Engineer: The target is a helix-turn-helix protein from Eubacteriales: MSENTNRVLLRMQELLAERDWSIYKLAKESDIPYSSVNNIFIRNTCPTIVSLEKICKGFDVTLSEFFSYDTPIKQRTDLSTKERKIIHKYRELPRNDKKILEAYLDGLLKK

The starting binder is a nanobody: QVQLQESGGGLVQAGGSLRLSCAASGSTGRIQSTGWYRQAPGKEREFVAGIKSDGSTTYADSVKGRFTISRDNDTVYLQMNSLKPEDTAVYYCAASLYFINPRSGLYLYWGQGTQVTVSS

Modelled complex:
Amino acid sequence: MSENTNRVLLRMQELLAERDWSIYKLAKESDIPYSSVNNIFIRNTCPTIVSLEKICKGFDVTLSEFFSYDTPIKQRTDLSTKERKIIHKYRELPRNDKKILEAYLDGLLKK
Amino acid sequence: QVQLQESGGGLVQAGGSLRLSCAASGSTGRIQSTGWYRQAPGKEREFVAGIKSDGSTTYADSVKGRFTISRDNDTVYLQMNSLKPEDTAVYYCAASLYFINPRSGLYLYWGQGTQVTVSS
Repeated sequence: MSENTNRVLLRMQELLAERDWSIYKLAKESDIPYSSVNNIFIRNTCPTIVSLEKICKGFDVTLSEFFSYDTPIKQRTDLSTKERKIIHKYRELPRNDKKILEAYLDGLLKK
Repeated sequence: QVQLQESGGGLVQAGGSLRLSCAASGSTGRIQSTGWYRQAPGKEREFVAGIKSDGSTTYADSVKGRFTISRDNDTVYLQMNSLKPEDTAVYYCAASLYFINPRSGLYLYWGQGTQVTVSS
């Protein structure tokens, strides 16, 4: 029970750190009140399934991706410095701009 | 990403003092919570002290009045006075980019630890 709460909050911290997000940014992207997200951290509580689904949508990940705790760090860290910069910029884009970038990349690759 | 390096451990006689340091590197400006934990042989890791970016501090009852946590820029210190053999442990520094309950141990970043041995 506490072990599951521990993994969820740690995973949330991982995803926030990857995106360089604040808790306020997560609450905004998830359409959850700031105080509700902040209480997860302060009180070390496990979010409800409804809240977790909203949090995953805010992070733009599936529940499966959220719960992939055992993904090897080597897979995450074998990107080049340039590749990491590109991924960081992509994550900062609004959803509509992400789609535009993806379409542009698809166009370049068909050559 | 944050890397933490502890230093200042060693052998000291009971009643003595040590000052542990936790130097942070990487994205250190985003650290909001830093804590010290310790683990003695055959025991579970336990909370010692924590400090948040707003200056607030928290201590385990077993070290209150003897240990003081403080921060200077990117380095967090643990001043340990009136040391007892029961304080013998590996001491770990931990950090989070968020305000968390320091007793929870839910820190994303951990150091490798520094040995403190208090002889009687």

Analyst: All structures and mutation effects here are inferred from computational predictions, not measured.

Engineer: With each chain numbered sequentially, the first trial makes Y98H/L108F in the binder's CDR3 loop. What happens?

Analyst: The pair is predicted to impair binding severely, so the starting design stays as the reference. There, Tyr98 rests against the target's Gln13, Leu16, Ser22, Ile23 and Phe41 and hydrogen-bonds to its Trp21 backbone, while Leu108 meets target Gln13 and Glu14. The variant has no reliable placement, and either mutation could be responsible.

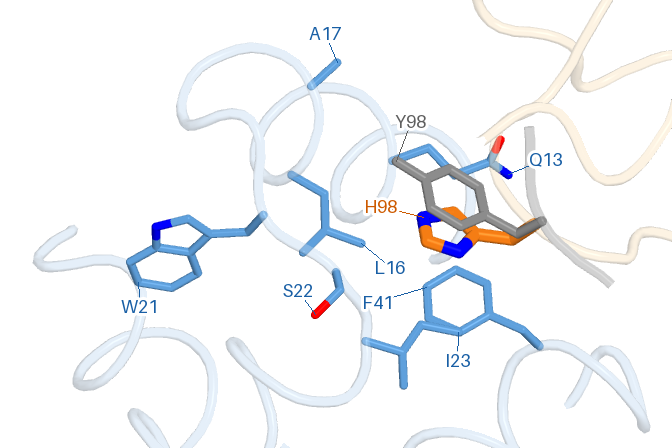
Y98H near target Leu16, Trp21 and Phe41, with the old side chain gray, the new one orange and target residues blue. Here and below, any dashes link polar atoms that lie close in one sampled model; the text goes by what most predictions agree on, which may be fewer bonds.

Engineer: What about L106H/Y107W?

Analyst: The modelled interaction gets weaker. Binder Leu106 lies against target Asn6, Leu9 and Asn44, whereas Tyr107 only grazes target Leu10. The bulkier rings may fit poorly, but their contacts are uncertain.

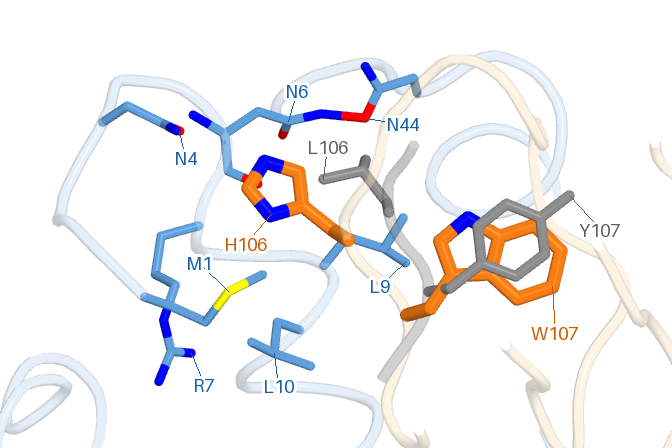
L106H/Y107W beside target Asn6, Leu9, Leu10 and Asn44.

Engineer: And I100L/L106N?

Analyst: This is predicted to improve binding and becomes the reference. Leu100 settles against target Phe41, which isoleucine only brushes. Asn106 keeps the backbone hydrogen bond to target Gln13 and adds hydrogen bonds to target Asn6 and Asn44, natural partners for an amide. Either gain could outweigh Tyr98 losing contact with target Ser22.

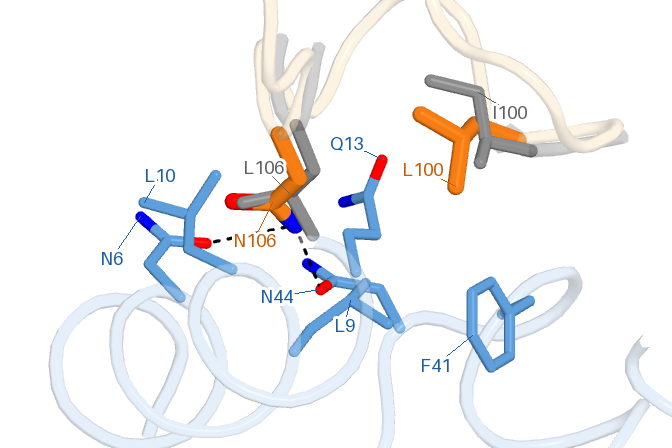
I100L/L106N with target Asn6, Gln13, Phe41 and Asn44.

Engineer: How does Y98K fare on that reference?

Analyst: It is expected to reduce affinity sharply. No dependable bound arrangement emerges, but a flexible, charged lysine seems a poor substitute for a ring that covers the target's nonpolar Leu16, Ile23 and Phe41.

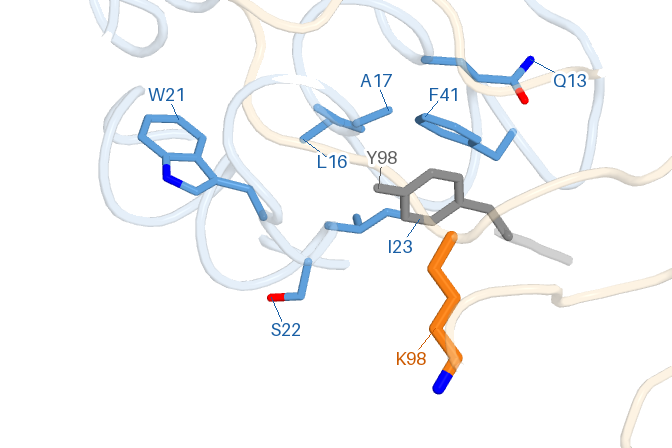
Y98K laid onto the earlier pose, near target Leu16, Ile23 and Phe41.

Engineer: What does R30E/F99M/Y107S do?

Analyst: The modelled interaction becomes much weaker. Arg30, in the binder's CDR1, forms a salt bridge with target Asp20, which glutamate could repel. The binder also loses two aromatic rings that lightly touch the target, and without a trustworthy complex the cause stays open.

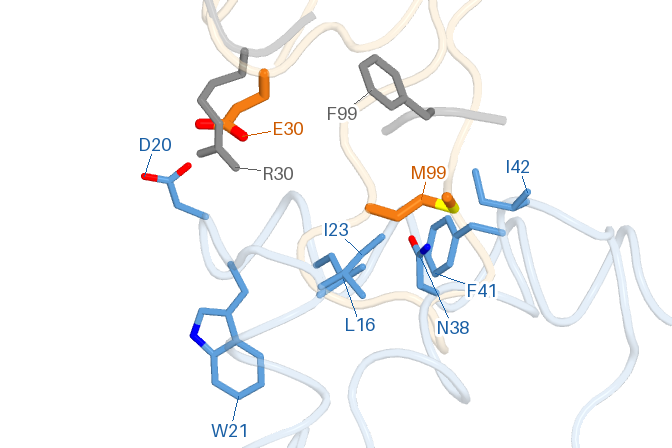
R30E and F99M overlaid on the earlier pose, with target Asp20, Phe41 and Ile42.

Engineer: And N106E/Y107W?

Analyst: Predicted binding is impaired. Glutamate is longer than binder Asn106 and its side chain cannot donate hydrogen bonds, which may upset the pairing with target Asn6 and Asn44. The new geometry is unclear, however, and Y107W appears in both this setback and an earlier one.

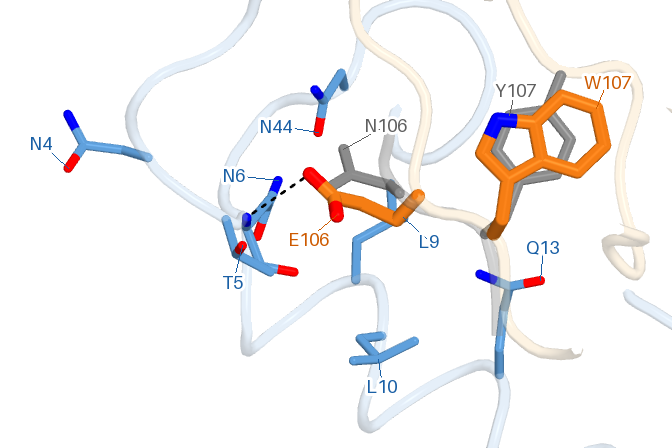
N106E/Y107W near target Asn6, Leu10 and Asn44.

Engineer: What comes of R30S/L100I/Y107V?

Analyst: Expected affinity falls steeply, and the binder cannot be placed with confidence. Serine cannot reproduce Arg30's salt bridge to target Asp20, and restoring Ile100 may loosen the contact with target Phe41. Neither effect can be separated from the loss of binder Tyr107.

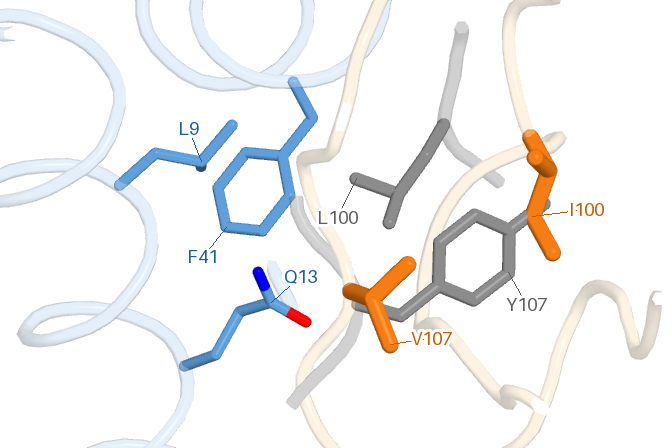
L100I and Y107V superimposed on the earlier pose, with target Leu9, Gln13 and Phe41.

Engineer: What about L108H alone?

Analyst: It is predicted to impair binding greatly. Binder Leu108 leans on Gln13 and Glu14 in a target helix. Those polar residues have hydrocarbon stems, which plausibly suit leucine better than a polar ring, though histidine's own position is unresolved.

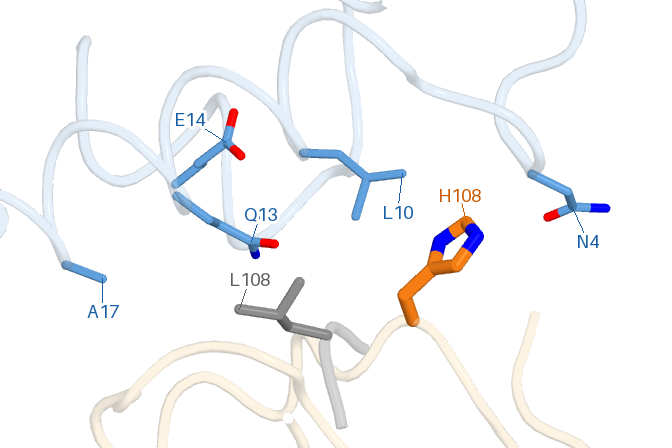
L108H beside target Leu10, Gln13 and Glu14.

Engineer: And the combination R30K/L108H?

Analyst: The modelled interaction is weaker than the reference's. Lys30 preserves the salt bridge to target Asp20, and His108 touches target Gln13 and Glu14 as leucine does. These contacts explain neither the loss nor why it is smaller than with L108H alone.

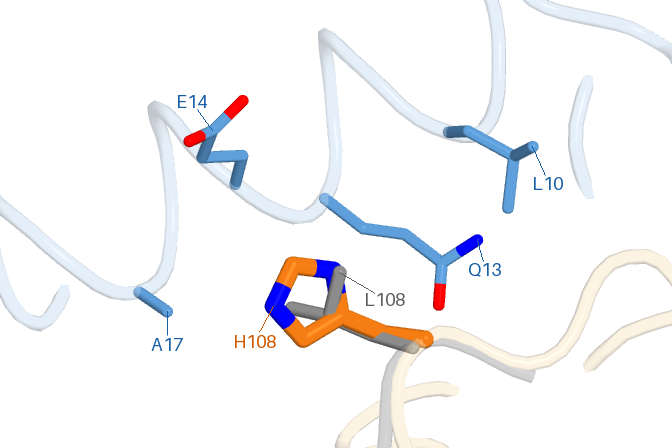
L108H with target Gln13, Glu14 and Ala17.

Engineer: How does Y98D/N106D/Y107F turn out?

Analyst: A large drop in affinity is expected, with no well-defined complex. Asp98 would put a short, charged group where tyrosine covers target Leu16, Ile23 and Phe41. That fits the other substitutions at this position, although the accompanying mutations may contribute.

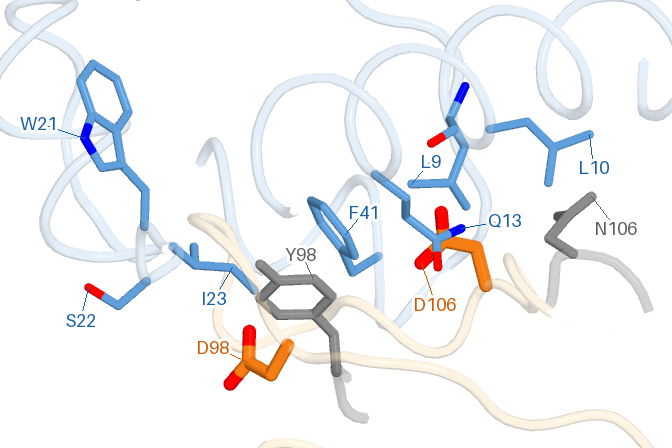
Y98D and N106D laid onto the earlier pose, near target Leu9, Gln13, Ile23 and Phe41.

Engineer: What does L97F do?

Analyst: It is expected to enhance affinity, and it joins I100L/L106N in the reference. Leu97 hardly reaches target Ala17, whereas Phe97 sits against it, probably because alanine's small side chain leaves room for a broad ring. Binder Arg30 also gains a hydrogen bond to that alanine's backbone, and Leu100 gains contact with target Gln13.

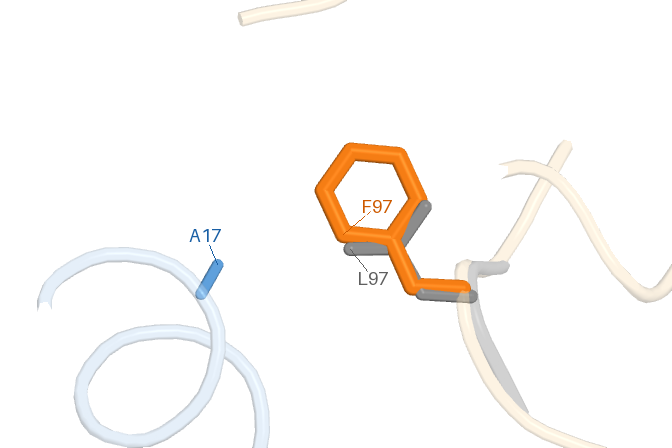
L97F beside target Ala17.

Engineer: And Y107R?

Analyst: The modelled interaction gets far weaker. Binder Tyr107 only skims target Leu10 and the variant's placement is uncertain, so contacts do not explain this. The tyrosine might support the loop's shape, or the new charge might be unwelcome.

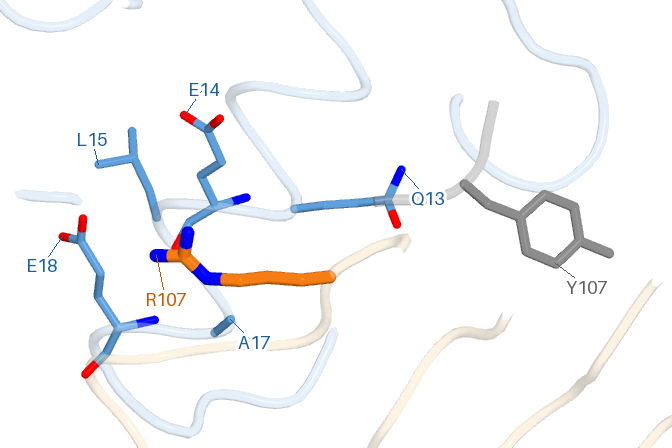
Y107R overlaid on the earlier pose, near target Gln13, Glu14 and Glu18.

Engineer: What happens with Y98R?

Analyst: Binding is predicted to suffer badly, and no clear binding mode remains. Arginine has a flat end and can donate hydrogen bonds, but it is charged and apparently cannot replace tyrosine against target Leu16, Ile23 and Phe41.

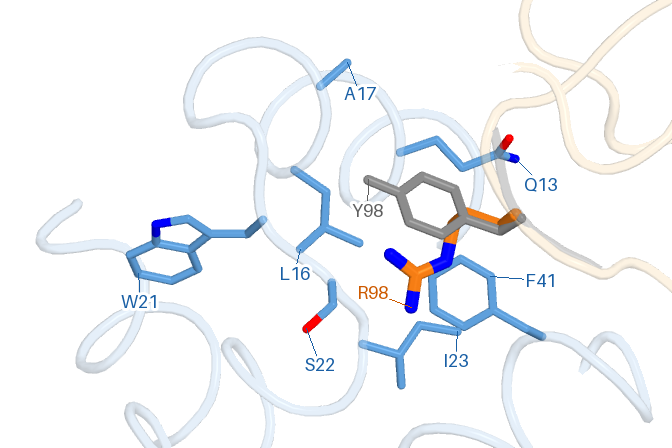
Y98R superimposed on the earlier pose, with target Leu16, Trp21, Ile23 and Phe41.

Engineer: And S96Q/Y107R?

Analyst: This is expected to reduce affinity greatly. Binder Ser96 hydrogen-bonds to target Gln13, and a longer side chain may not fit, though the new contacts are unknown. Since Y107R alone causes a large predicted loss, the trial says little about S96Q.

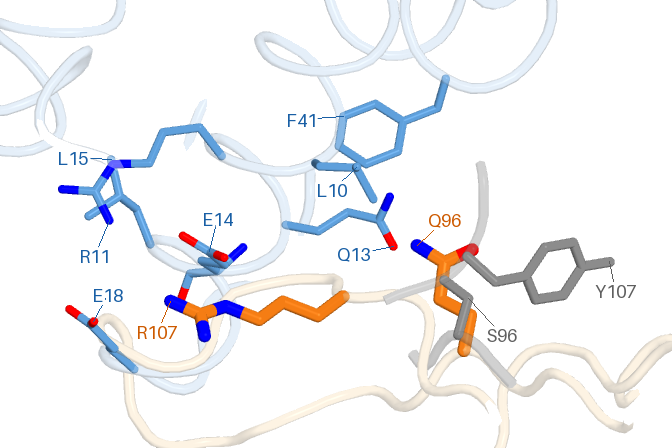
S96Q/Y107R laid onto the earlier pose, near target Leu10, Gln13 and Glu14.

Engineer: How about N106V?

Analyst: The modelled interaction gets stronger, so Val106 enters the reference. It gives up asparagine's hydrogen bond to target Asn44, but keeps the backbone bond to target Gln13 and extends its packing from target Asn6 to Leu9 and Leu10. Covering those leucines with a compact, nonpolar group seems worth more than the lost bond.

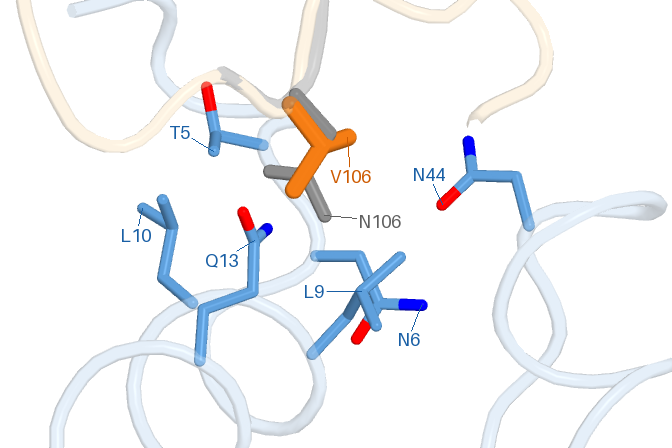
N106V among target Asn6, Leu9, Leu10, Gln13 and Asn44.

Engineer: What follows from R30N/F99R/S104H?

Analyst: The set is predicted to impair binding heavily. In the reference, Arg30 engages target Ala17 and Asp20, Phe99 brushes target Phe41 and Ile42, and Ser104 meets target Asn44. Losing the salt bridge, adding charge near nonpolar residues or crowding could each matter, but the modelled complex is too uncertain to tell.

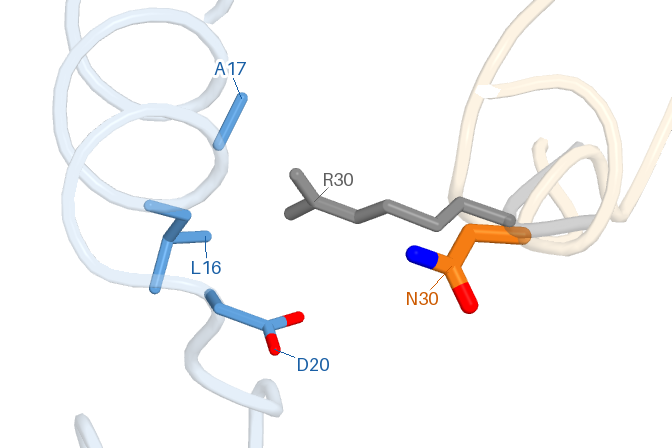
R30N overlaid on the earlier pose, with target Leu16, Ala17 and Asp20.

Engineer: And D54S/S96T/F99V?

Analyst: Predicted binding improves, and all three mutations pass into the reference. Binder position 54, in CDR2, has no consistent target contact before or after. Thr96 retains the hydrogen bond to target Gln13, and Val99 stays at the fringe of target Phe41 and Ile42. Binder Tyr98 gains a hydrogen bond to the target's Ala17 backbone, perhaps through a loop adjustment, but no single mutation can be credited.

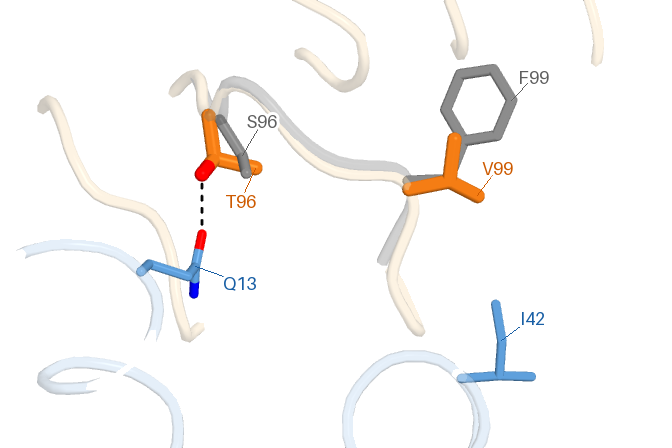
S96T and F99V with target Gln13 and Ile42.

Engineer: What does T34S/S104D/V106N do?

Analyst: It is expected to reduce affinity. Binder position 34 still makes no lasting contact, and Asp104 meets target Asn44 as serine does. Asn106 hydrogen-bonds to target Asn44 and the Asn6 backbone but loses valine's contact with target Leu10. Target Phe41 also loses its packing with binder Leu100 and its backbone hydrogen bond with binder Asn101. Together these losses may outweigh the new bonds.

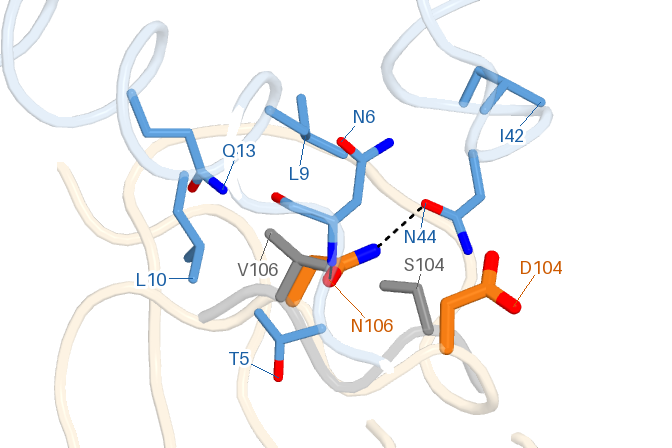
S104D and V106N near target Asn6, Leu9, Leu10 and Asn44.

Engineer: And N101I/V106N?

Analyst: The modelled interaction weakens greatly. Ile101 lies against target Ile42 and Arg43, but Asn101's backbone-to-backbone hydrogen bond with target Phe41 is gone, suggesting a shifted loop. Asn106 again trades contact with target Leu10 for hydrogen bonds, and Leu100 picks up target Gln13. Either mutation, or both, could account for the loss.

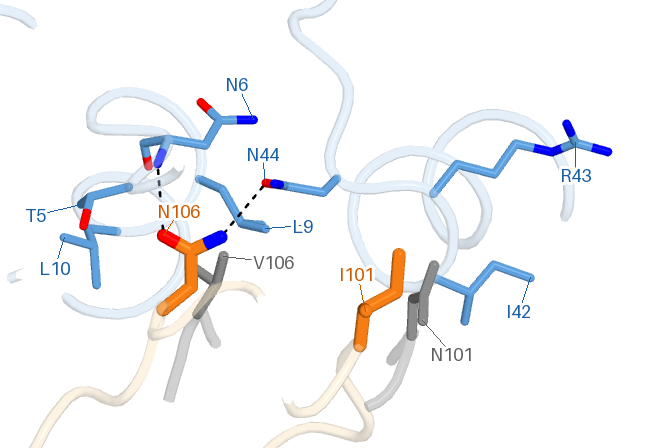
N101I/V106N with target Asn6, Leu10, Ile42, Arg43 and Asn44.

Engineer: Which design is best overall?

Analyst: The one carrying D54S/S96T/L97F/F99V/I100L/L106V, which has a confidently modelled interface and is predicted to bind far better than the start.

Its sequence is: QVQLQESGGGLVQAGGSLRLSCAASGSTGRIQSTGWYRQAPGKEREFVAGIKSSGSTTYADSVKGRFTISRDNDTVYLQMNSLKPEDTAVYYCAATFYVLNPRSGVYLYWGQGTQVTVSS

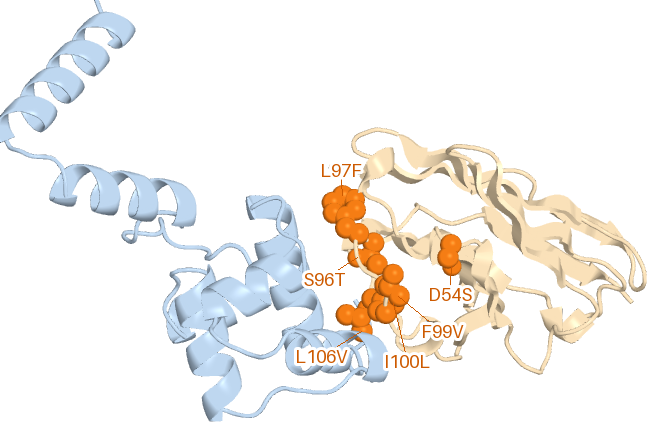
The whole final complex, with the target pale blue, the binder pale orange and side chains that differ from the start as orange spheres.

Engineer: What does this target want from a binder?

Analyst: The predictions favor a CDR3 that combines nonpolar packing with hydrogen bonds. Binder Tyr98 is central, covering target Gln13, Leu16, Ile23 and Phe41 while bonding to the target backbone at Ala17 and Trp21. Around it, they favor an aromatic ring at 97 over target Ala17, a compact hydrophobic residue at 106 against target Leu9 and Leu10, and leucine at 108 along target Gln13 and Glu14.

Other preferences are less certain because they come from combined mutations. These are a positive residue at binder position 30 for target Asp20, a small hydroxyl side chain at 96 for target Gln13, Ser104 beside target Asn44, and Leu100 and Asn101 holding target Phe41 through packing and a backbone bond.

The predictions argue against charge at binder position 98, histidine at 108, and exchanging valine's packing at 106 for extra hydrogen bonds. They also favor keeping Tyr107: despite its marginal contact, every variant that replaces it is predicted to bind more weakly, including Y107R alone.